The target is an Lcl C-terminal domain-containing protein from Pseudomonadota.

Target sequence: MSRTCQTTVCCLLVLLPLSGNAQTCWIKTITATTPTARFTSFNNGTVLDKYTGLIWKKCSEGQQWNAASHTCHFFATAYNWQEALQQAQTVNSSTGFAGYKDWRVPNIKELNTLLEEQCEDPAINLTVFPTTPGKVFWSSSPHAGSGTNAWGVDFYYGYPSGQNPKDNYYTQVRLVRGGQ

Starting binder, a 72-residue minibinder: MDEDRFSEHAEIYLELFEELGELPKKYGKKNPKFGELLEKLEKMRKGNNGSTREEYVILKFEFMKELNKDFW

Structure prediction before any mutation:
């Protein structure tokens, strides 16, 4: 086993590029806006937000919930806006998810409630929403001033954005139910 | 400290704040606090040896508090 230098250098090089802790948080100066205690997580891959009464899927669409490890496996999938809206119908078909068949894309107000302003990249509570990419997520809210745009939330910097072309293919989805 | 080429981030935050500042106008609400926050941003950007990334993030947090308090 003579890969000590290679392993150390490669592991340090590989581990040094491990930006799995890329999230930046200002814990000493900004109070968390989505503290973990606000949520009740369930072992079926859903979470209740006690502040809003909404129930969210813990994983981004394209990922798979693992109940044994409490993690989200695989990568989040990118969708254009029509595909994002259709994804909720796809999840609701057959047996649904976690015993529910009323999943939907959140409106902009609902999606904005998930922002963790204490952190960036991603601007979300990663204990509650594991492996969430620091990307834009679609809302169901069209942009009233532009027929080619829809609202989303940028979970990299943490703000609602209205300049998302509906036909883009780099935007993610998180599904919600309840609260209507 | 050379924290990620802060001047590039400052321009991104400026663009972000301009978009956030337009939301109340679009939805017919007036909150003079947004104007005050935009003026503070301009002063921070014009300062020599500029503000840190943390100071811009704190300002963004104040923007979001005002937006979430009155707008949604």
């Amino acid at each position: 086993m003579s890969r000590t230098c290679q392993t150390t250098v490669c592991c340090l090089l590989v581990l040094l590029p491990l930006s799995g802790n890329a999230q930046t948080c200002w814990i000493k100066t900004i109070t968390a806006t989505t503290p973990t205690a606000r949520f009740t997580s369930f072992n079926n891959g859903t979470v209740l937000d006690k502040y809003t009464g909404l129930i969210w899927k813990k994983c981004s669409e394209g990922q798979q919930w693992n109940a044994a490890s409490h993690t989200c496996h695989f990568f989040a999938t990118a969708y254009n806006w029509q595909e994002a809206l259709q994804q909720a119908q796809t999840v609701n078909s057959s047996t649904g998810f976690a015993g529910y068949k009323d999943w939907r894309v959140p409106n902009i107000k609902e999606l904005n409630t998930l922002l963790e302003e204490q952190c960036e990249d991603p601007a979300i509570n990663l204990t509650v929403f594991p492996t969430t990419p620091g990307k834009v997520f679609w809302s169901s809210s069209p942009h009233a001033g532009s027929g080619t745009n829809a609202w989303g939330v940028d979970f990299y910097y943490g703000y609602p954005s209205g300049q998302n072309p509906k036909d883009n293919y780099y935007t993610q989805v998180r599904l919600v139910r309840g609260g209507q | 400290m050379d924290e990620d080429r802060f001047s590039e981030h400052a321009e991104i935050y400026l663009e972000l704040f301009e978009e956030l500042g337009e939301l109340p106008k679009k939805y017919g609400k007036k909150n003079p606090k947004f104007g005050e926050l935009l003026e503070k941003l301009e002063k921070m950007r014009k300062g020599n040896n500029g503000s840190t990334r943390e100071e811009y993030v704190i300002l963004k947090f104040e923007f979001m508090k005002e937006l979430n308090k009155d707008f949604w």

All the structures and binding effects here are computed rather than measured, and would need confirming by experiment.

We begin with K26D, and predicted binding drops sharply. The binder's K26, on helix 1, only grazes the target's H143 and G145, and aspartate holds no steady contact. Yet the binder shifts, and its Y13 loses a hydrogen bond to the target's E120. Charge reversal may matter, but such faint local contacts hardly explain the loss.

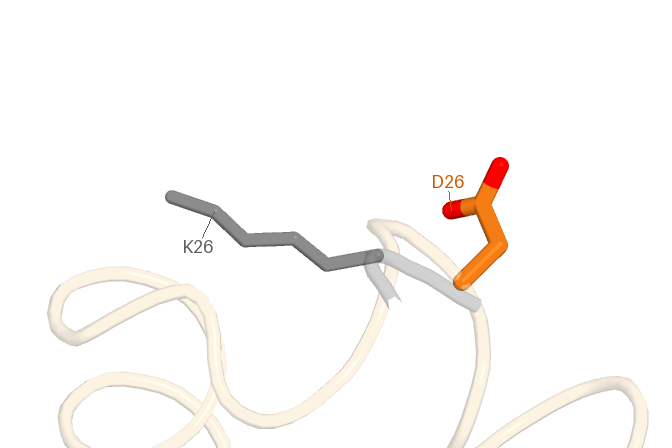
K26D, with the old binder laid onto the new pose and no target residue close enough to draw; in the close-ups, old side chains are gray, new ones orange and target residues blue. Each close-up shows one of several predicted models, with close polar atoms joined by dashes; the discussion ignores those that don't recur across predictions.

Next we assess H9Y, which is predicted to bind far less strongly than the parent. On helix 1, histidine rests against the target's Y157 and hydrogen-bonds to it. Tyrosine lies against the target's Y159 instead, and the binder moves, losing other helix 1 contacts. The larger ring probably cannot fit where histidine sits.

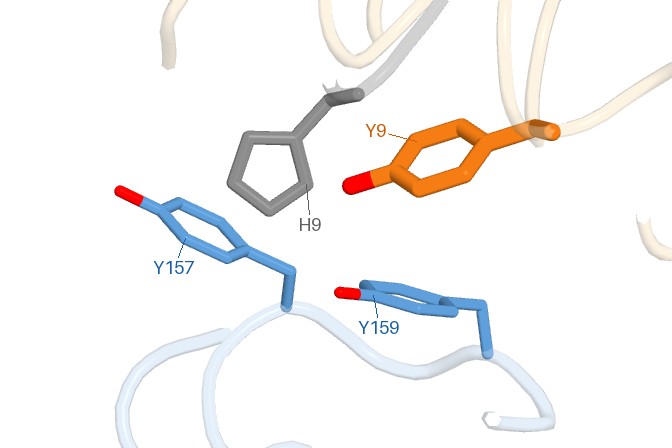
H9Y beside the target's Y157 and Y159, with the old binder laid onto the new pose.

Now look at Y13E. The prediction is that it reduces binding. This helix 1 tyrosine touches the target's Y157 and E120 and hydrogen-bonds to the latter. Glutamate lies against Y157 and Y159 but leaves E120, as we might expect of two acids. Despite new contacts elsewhere, the binder's K60 also loses its salt bridge to the target's E117.

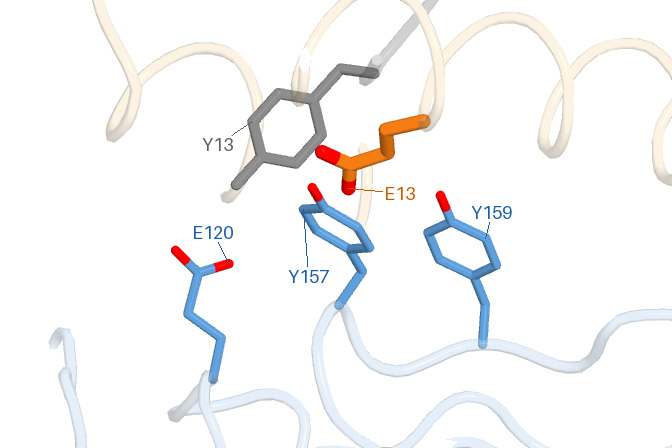
Y13E with the target's E120, Y157 and Y159.

Benchmarked against the parent, E54R+I58F ranks far lower for predicted binding. On helix 3, the binder's E54 touches the target's W26 and hydrogen-bonds to T29, while I58 meets the target's I30. The variant cannot be placed with confidence. Reversed charge or added bulk could be responsible, and we cannot separate them.

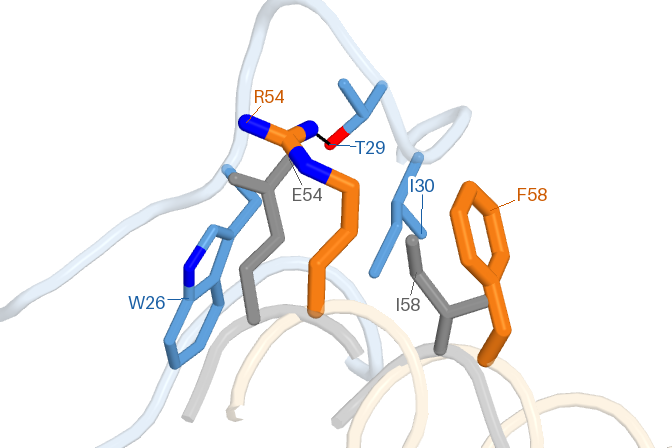
E54R+I58F with the target's W26, T29 and I30.

Consider R53H. Relative to the parent, predicted affinity is raised. Arginine on helix 3 lies against the target's W26 and forms a salt bridge with E120. Histidine keeps the W26 contact and hydrogen-bonds to E120 instead. Although some packing is lost elsewhere, a compact polar ring may serve both partners better than a long, flexible chain. This variant becomes the parent.

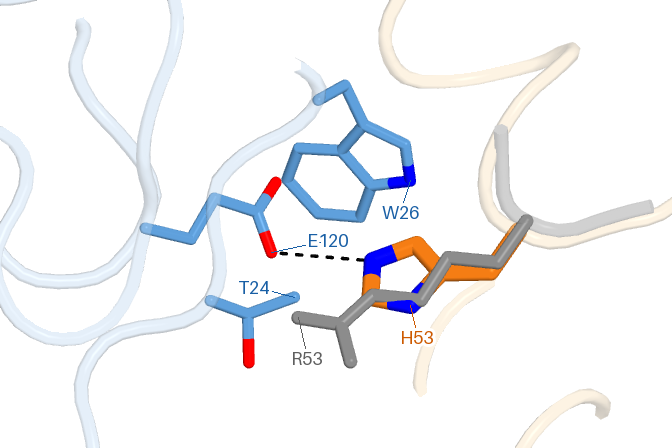
R53H with the target's T24, W26 and E120.

If N68L goes ahead, the parent is expected to remain the better binder by a wide margin. Asparagine on helix 3 hydrogen-bonds to the target's N112. Leucine, similar in size but nonpolar, only brushes it. The binder repositions and helix 1 loses hydrogen bonds too, suggesting that this polar link helps hold the whole arrangement.

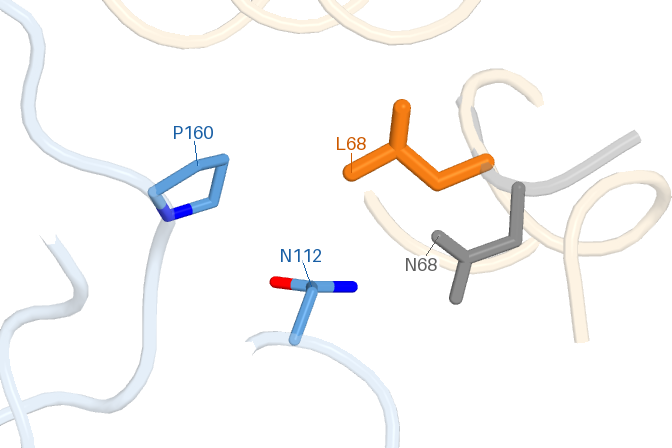
N68L with the target's N112 and P160.

Given L20Y, predicted binding drops. Leucine on helix 1 sits against the target's P160, whereas tyrosine finds no lasting partner. The binder shifts, and its H9 and Y13 lose their hydrogen bonds to the target. This spot seems to suit a medium-sized aliphatic group better than a large ring.

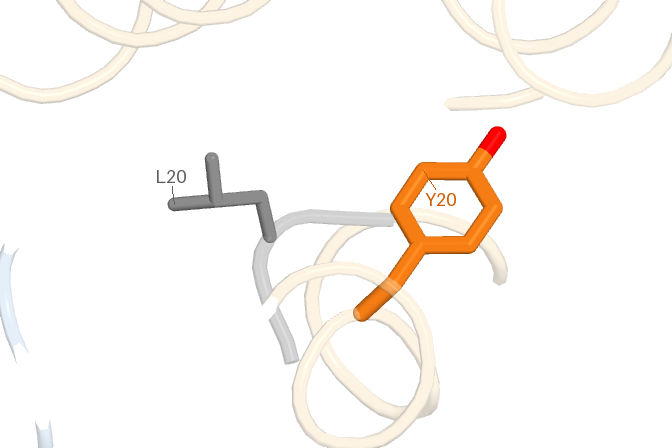
L20Y, with the old binder laid onto the new pose and no target residue close enough to draw.

Turning to F61S, we find a variant predicted to bind much less strongly than the parent. The phenylalanine on helix 3 spans the target's I30 and E117, but serine reaches only I30. The pose changes and helix 1 contacts fall away, plausibly because a small polar group leaves the ring's space unfilled.

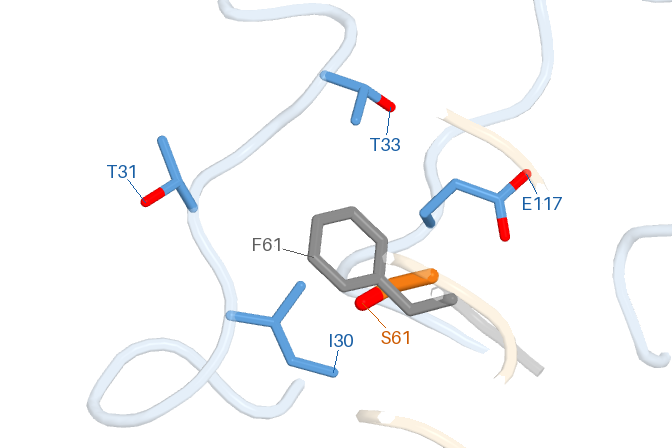
F61S with the target's I30, T31, T33 and E117.

Now take I12D+L16I, both on helix 1. The predicted effect is enhanced binding. Aspartate preserves isoleucine's contact with the target's Y157 and adds a hydrogen bond to it. At binder position 16, leucine touches the target's Y159, while isoleucine touches both Y157 and Y159. Either change could help, so neither gets sole credit. Both are carried forward.

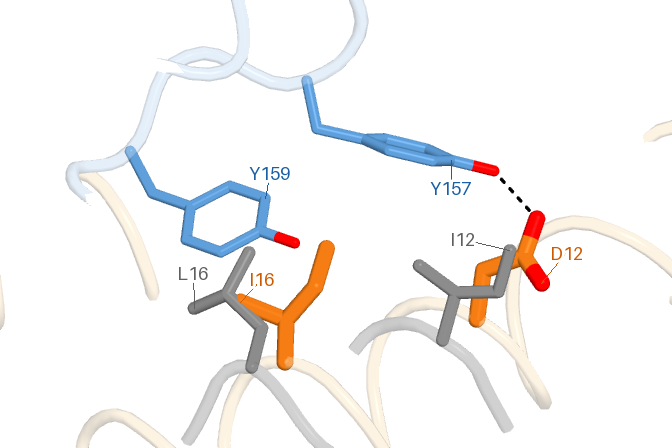
I12D+L16I with the target's Y157 and Y159.

Compared with this new parent, M64H ranks far lower for predicted binding. Methionine on helix 3 fits against the target's E117 and P160. With histidine, no reliable binding arrangement emerges. A rigid, polar ring may be unable to follow the contour that a flexible, nonpolar chain fills.

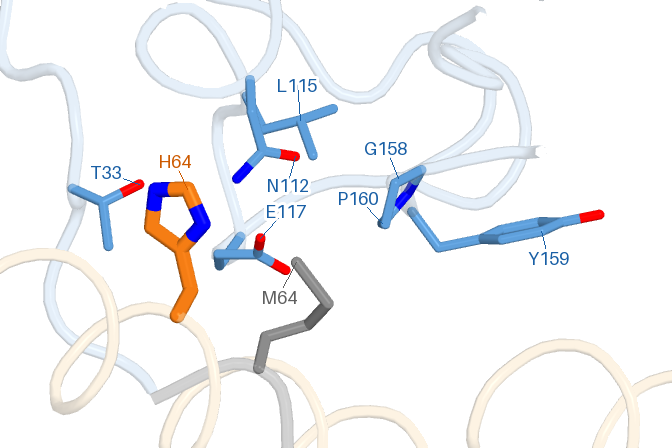
M64H with the target's T33, N112, L115, E117, G158, Y159 and P160.

Consider W72T, at the binder's C-terminus. Predicted affinity is greatly lowered. Tryptophan covers the target's I108, K109 and P160, while threonine makes no stable contact. The binder's L67 picks up P160, but that apparently cannot replace a broad aromatic surface.

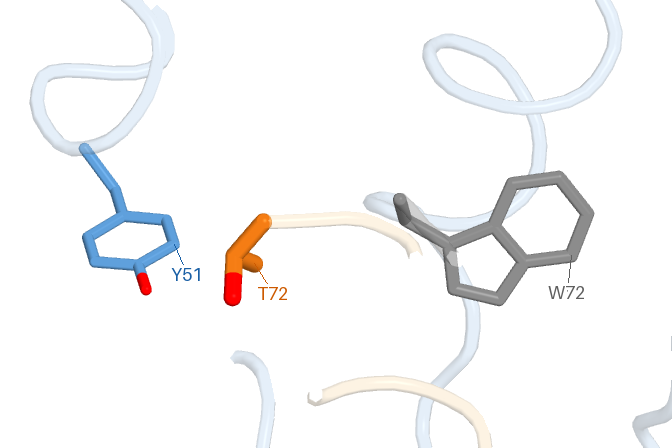
W72T with the target's Y51, and the old binder laid onto the new pose.

If we make Y13R, the parent should remain much the better binder, according to the prediction. Tyrosine's hydrogen bond to the target's E120 and its contact with Y157 both vanish. Arginine could in principle pair with E120, but settles on nothing. With either charge faring worse here, the site seems to want a ring that also positions a hydrogen-bond donor.

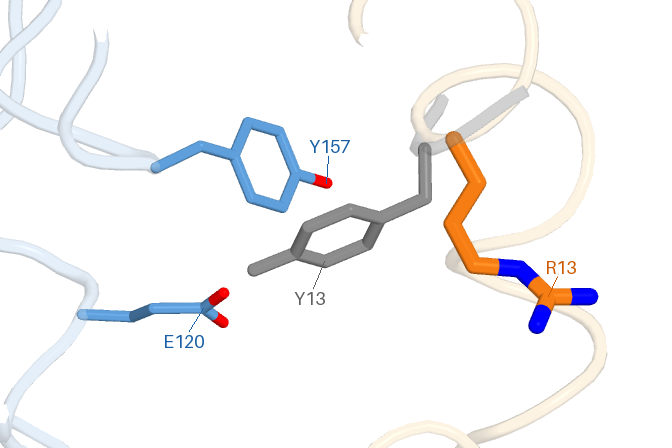
Y13R with the target's E120 and Y157.

Given K26R+F61I, computed binding falls. Arginine at binder position 26 stays peripheral, skimming the target's H143 and now Q163. Isoleucine at binder position 61 retains phenylalanine's contacts with the target's I30 and E117. Reduced bulk at 61 would fit the serine result, but the contacts show no clear loss, and either change may be responsible.

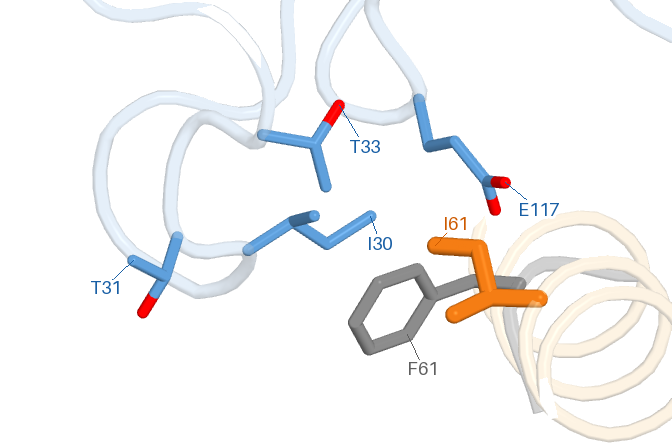
F61I with the target's I30, T31, T33 and E117.

Next we assess R45K, and the variant is predicted to bind more strongly than the parent. This position is on the binder's helix 2, and neither arginine nor lysine touches the target consistently, so the contacts do not explain the gain. The change is kept.

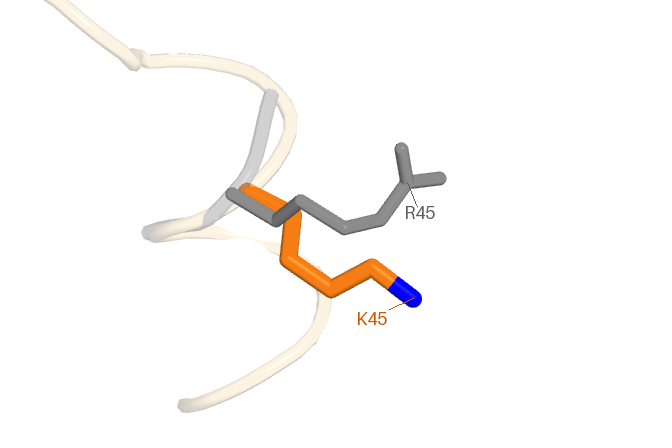
R45K, with no target residue close enough to draw.

Now look at W72F. It is predicted to leave binding about level. Tryptophan in this parent touches the target's I108, K109, N112 and P160, while phenylalanine keeps only N112 and P160. Set beside threonine, this suggests that an aromatic ring matters more than tryptophan's full reach. The parent stays.

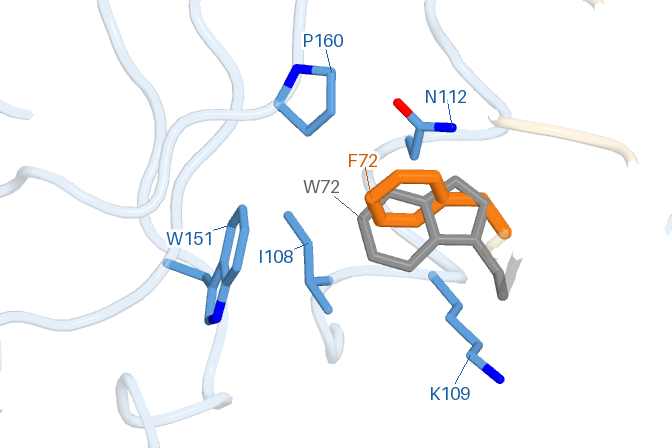
W72F with the target's I108, K109, N112, W151 and P160.

The best design overall carries I12D+L16I+R45K+R53H. It is predicted to bind far better than the starting binder, with a confidently modelled interface.

Final sequence: MDEDRFSEHAEDYLEIFEELGELPKKYGKKNPKFGELLEKLEKMKKGNNGSTHEEYVILKFEFMKELNKDFW

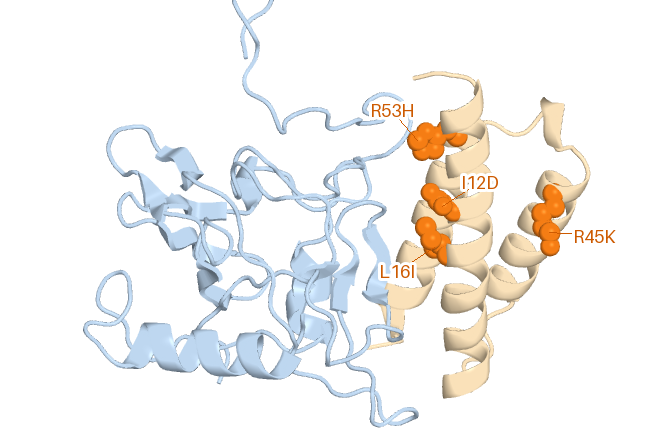
The whole final complex, with the target pale blue, the binder pale orange and side chains that differ from the start as orange spheres.

So what does this target want? The predictions favor a binder whose helices 1 and 3 engage the target's stretch from Y157 to P160, with hydrogen bonds around it. On helix 1, they favor histidine at 9 bonding to Y157, tyrosine at 13 bridging Y157 and E120, and leucine at 20 against P160. Aspartate at 12 and isoleucine at 16 are favored as a pair.

On the binder's helix 3, they favor histidine at 53 for the target's W26 and E120, a large hydrophobic side chain such as phenylalanine at 61 for I30 and E117, flexible methionine at 64 for E117 and P160, and asparagine at 68 for N112. The binder's E54 and I58, changed only together, are best retained, and its K60, never varied, supplies a salt bridge to E117. Binder position 72 wants an aromatic ring against P160, and lysine is preferred at 45 for reasons that remain unclear.

The predictions argue against tyrosine at binder positions 9 and 20, a charge at 13, an acid at 26, small polar side chains at 61 and 72, histidine at 64, and giving up the hydrogen bond at 68.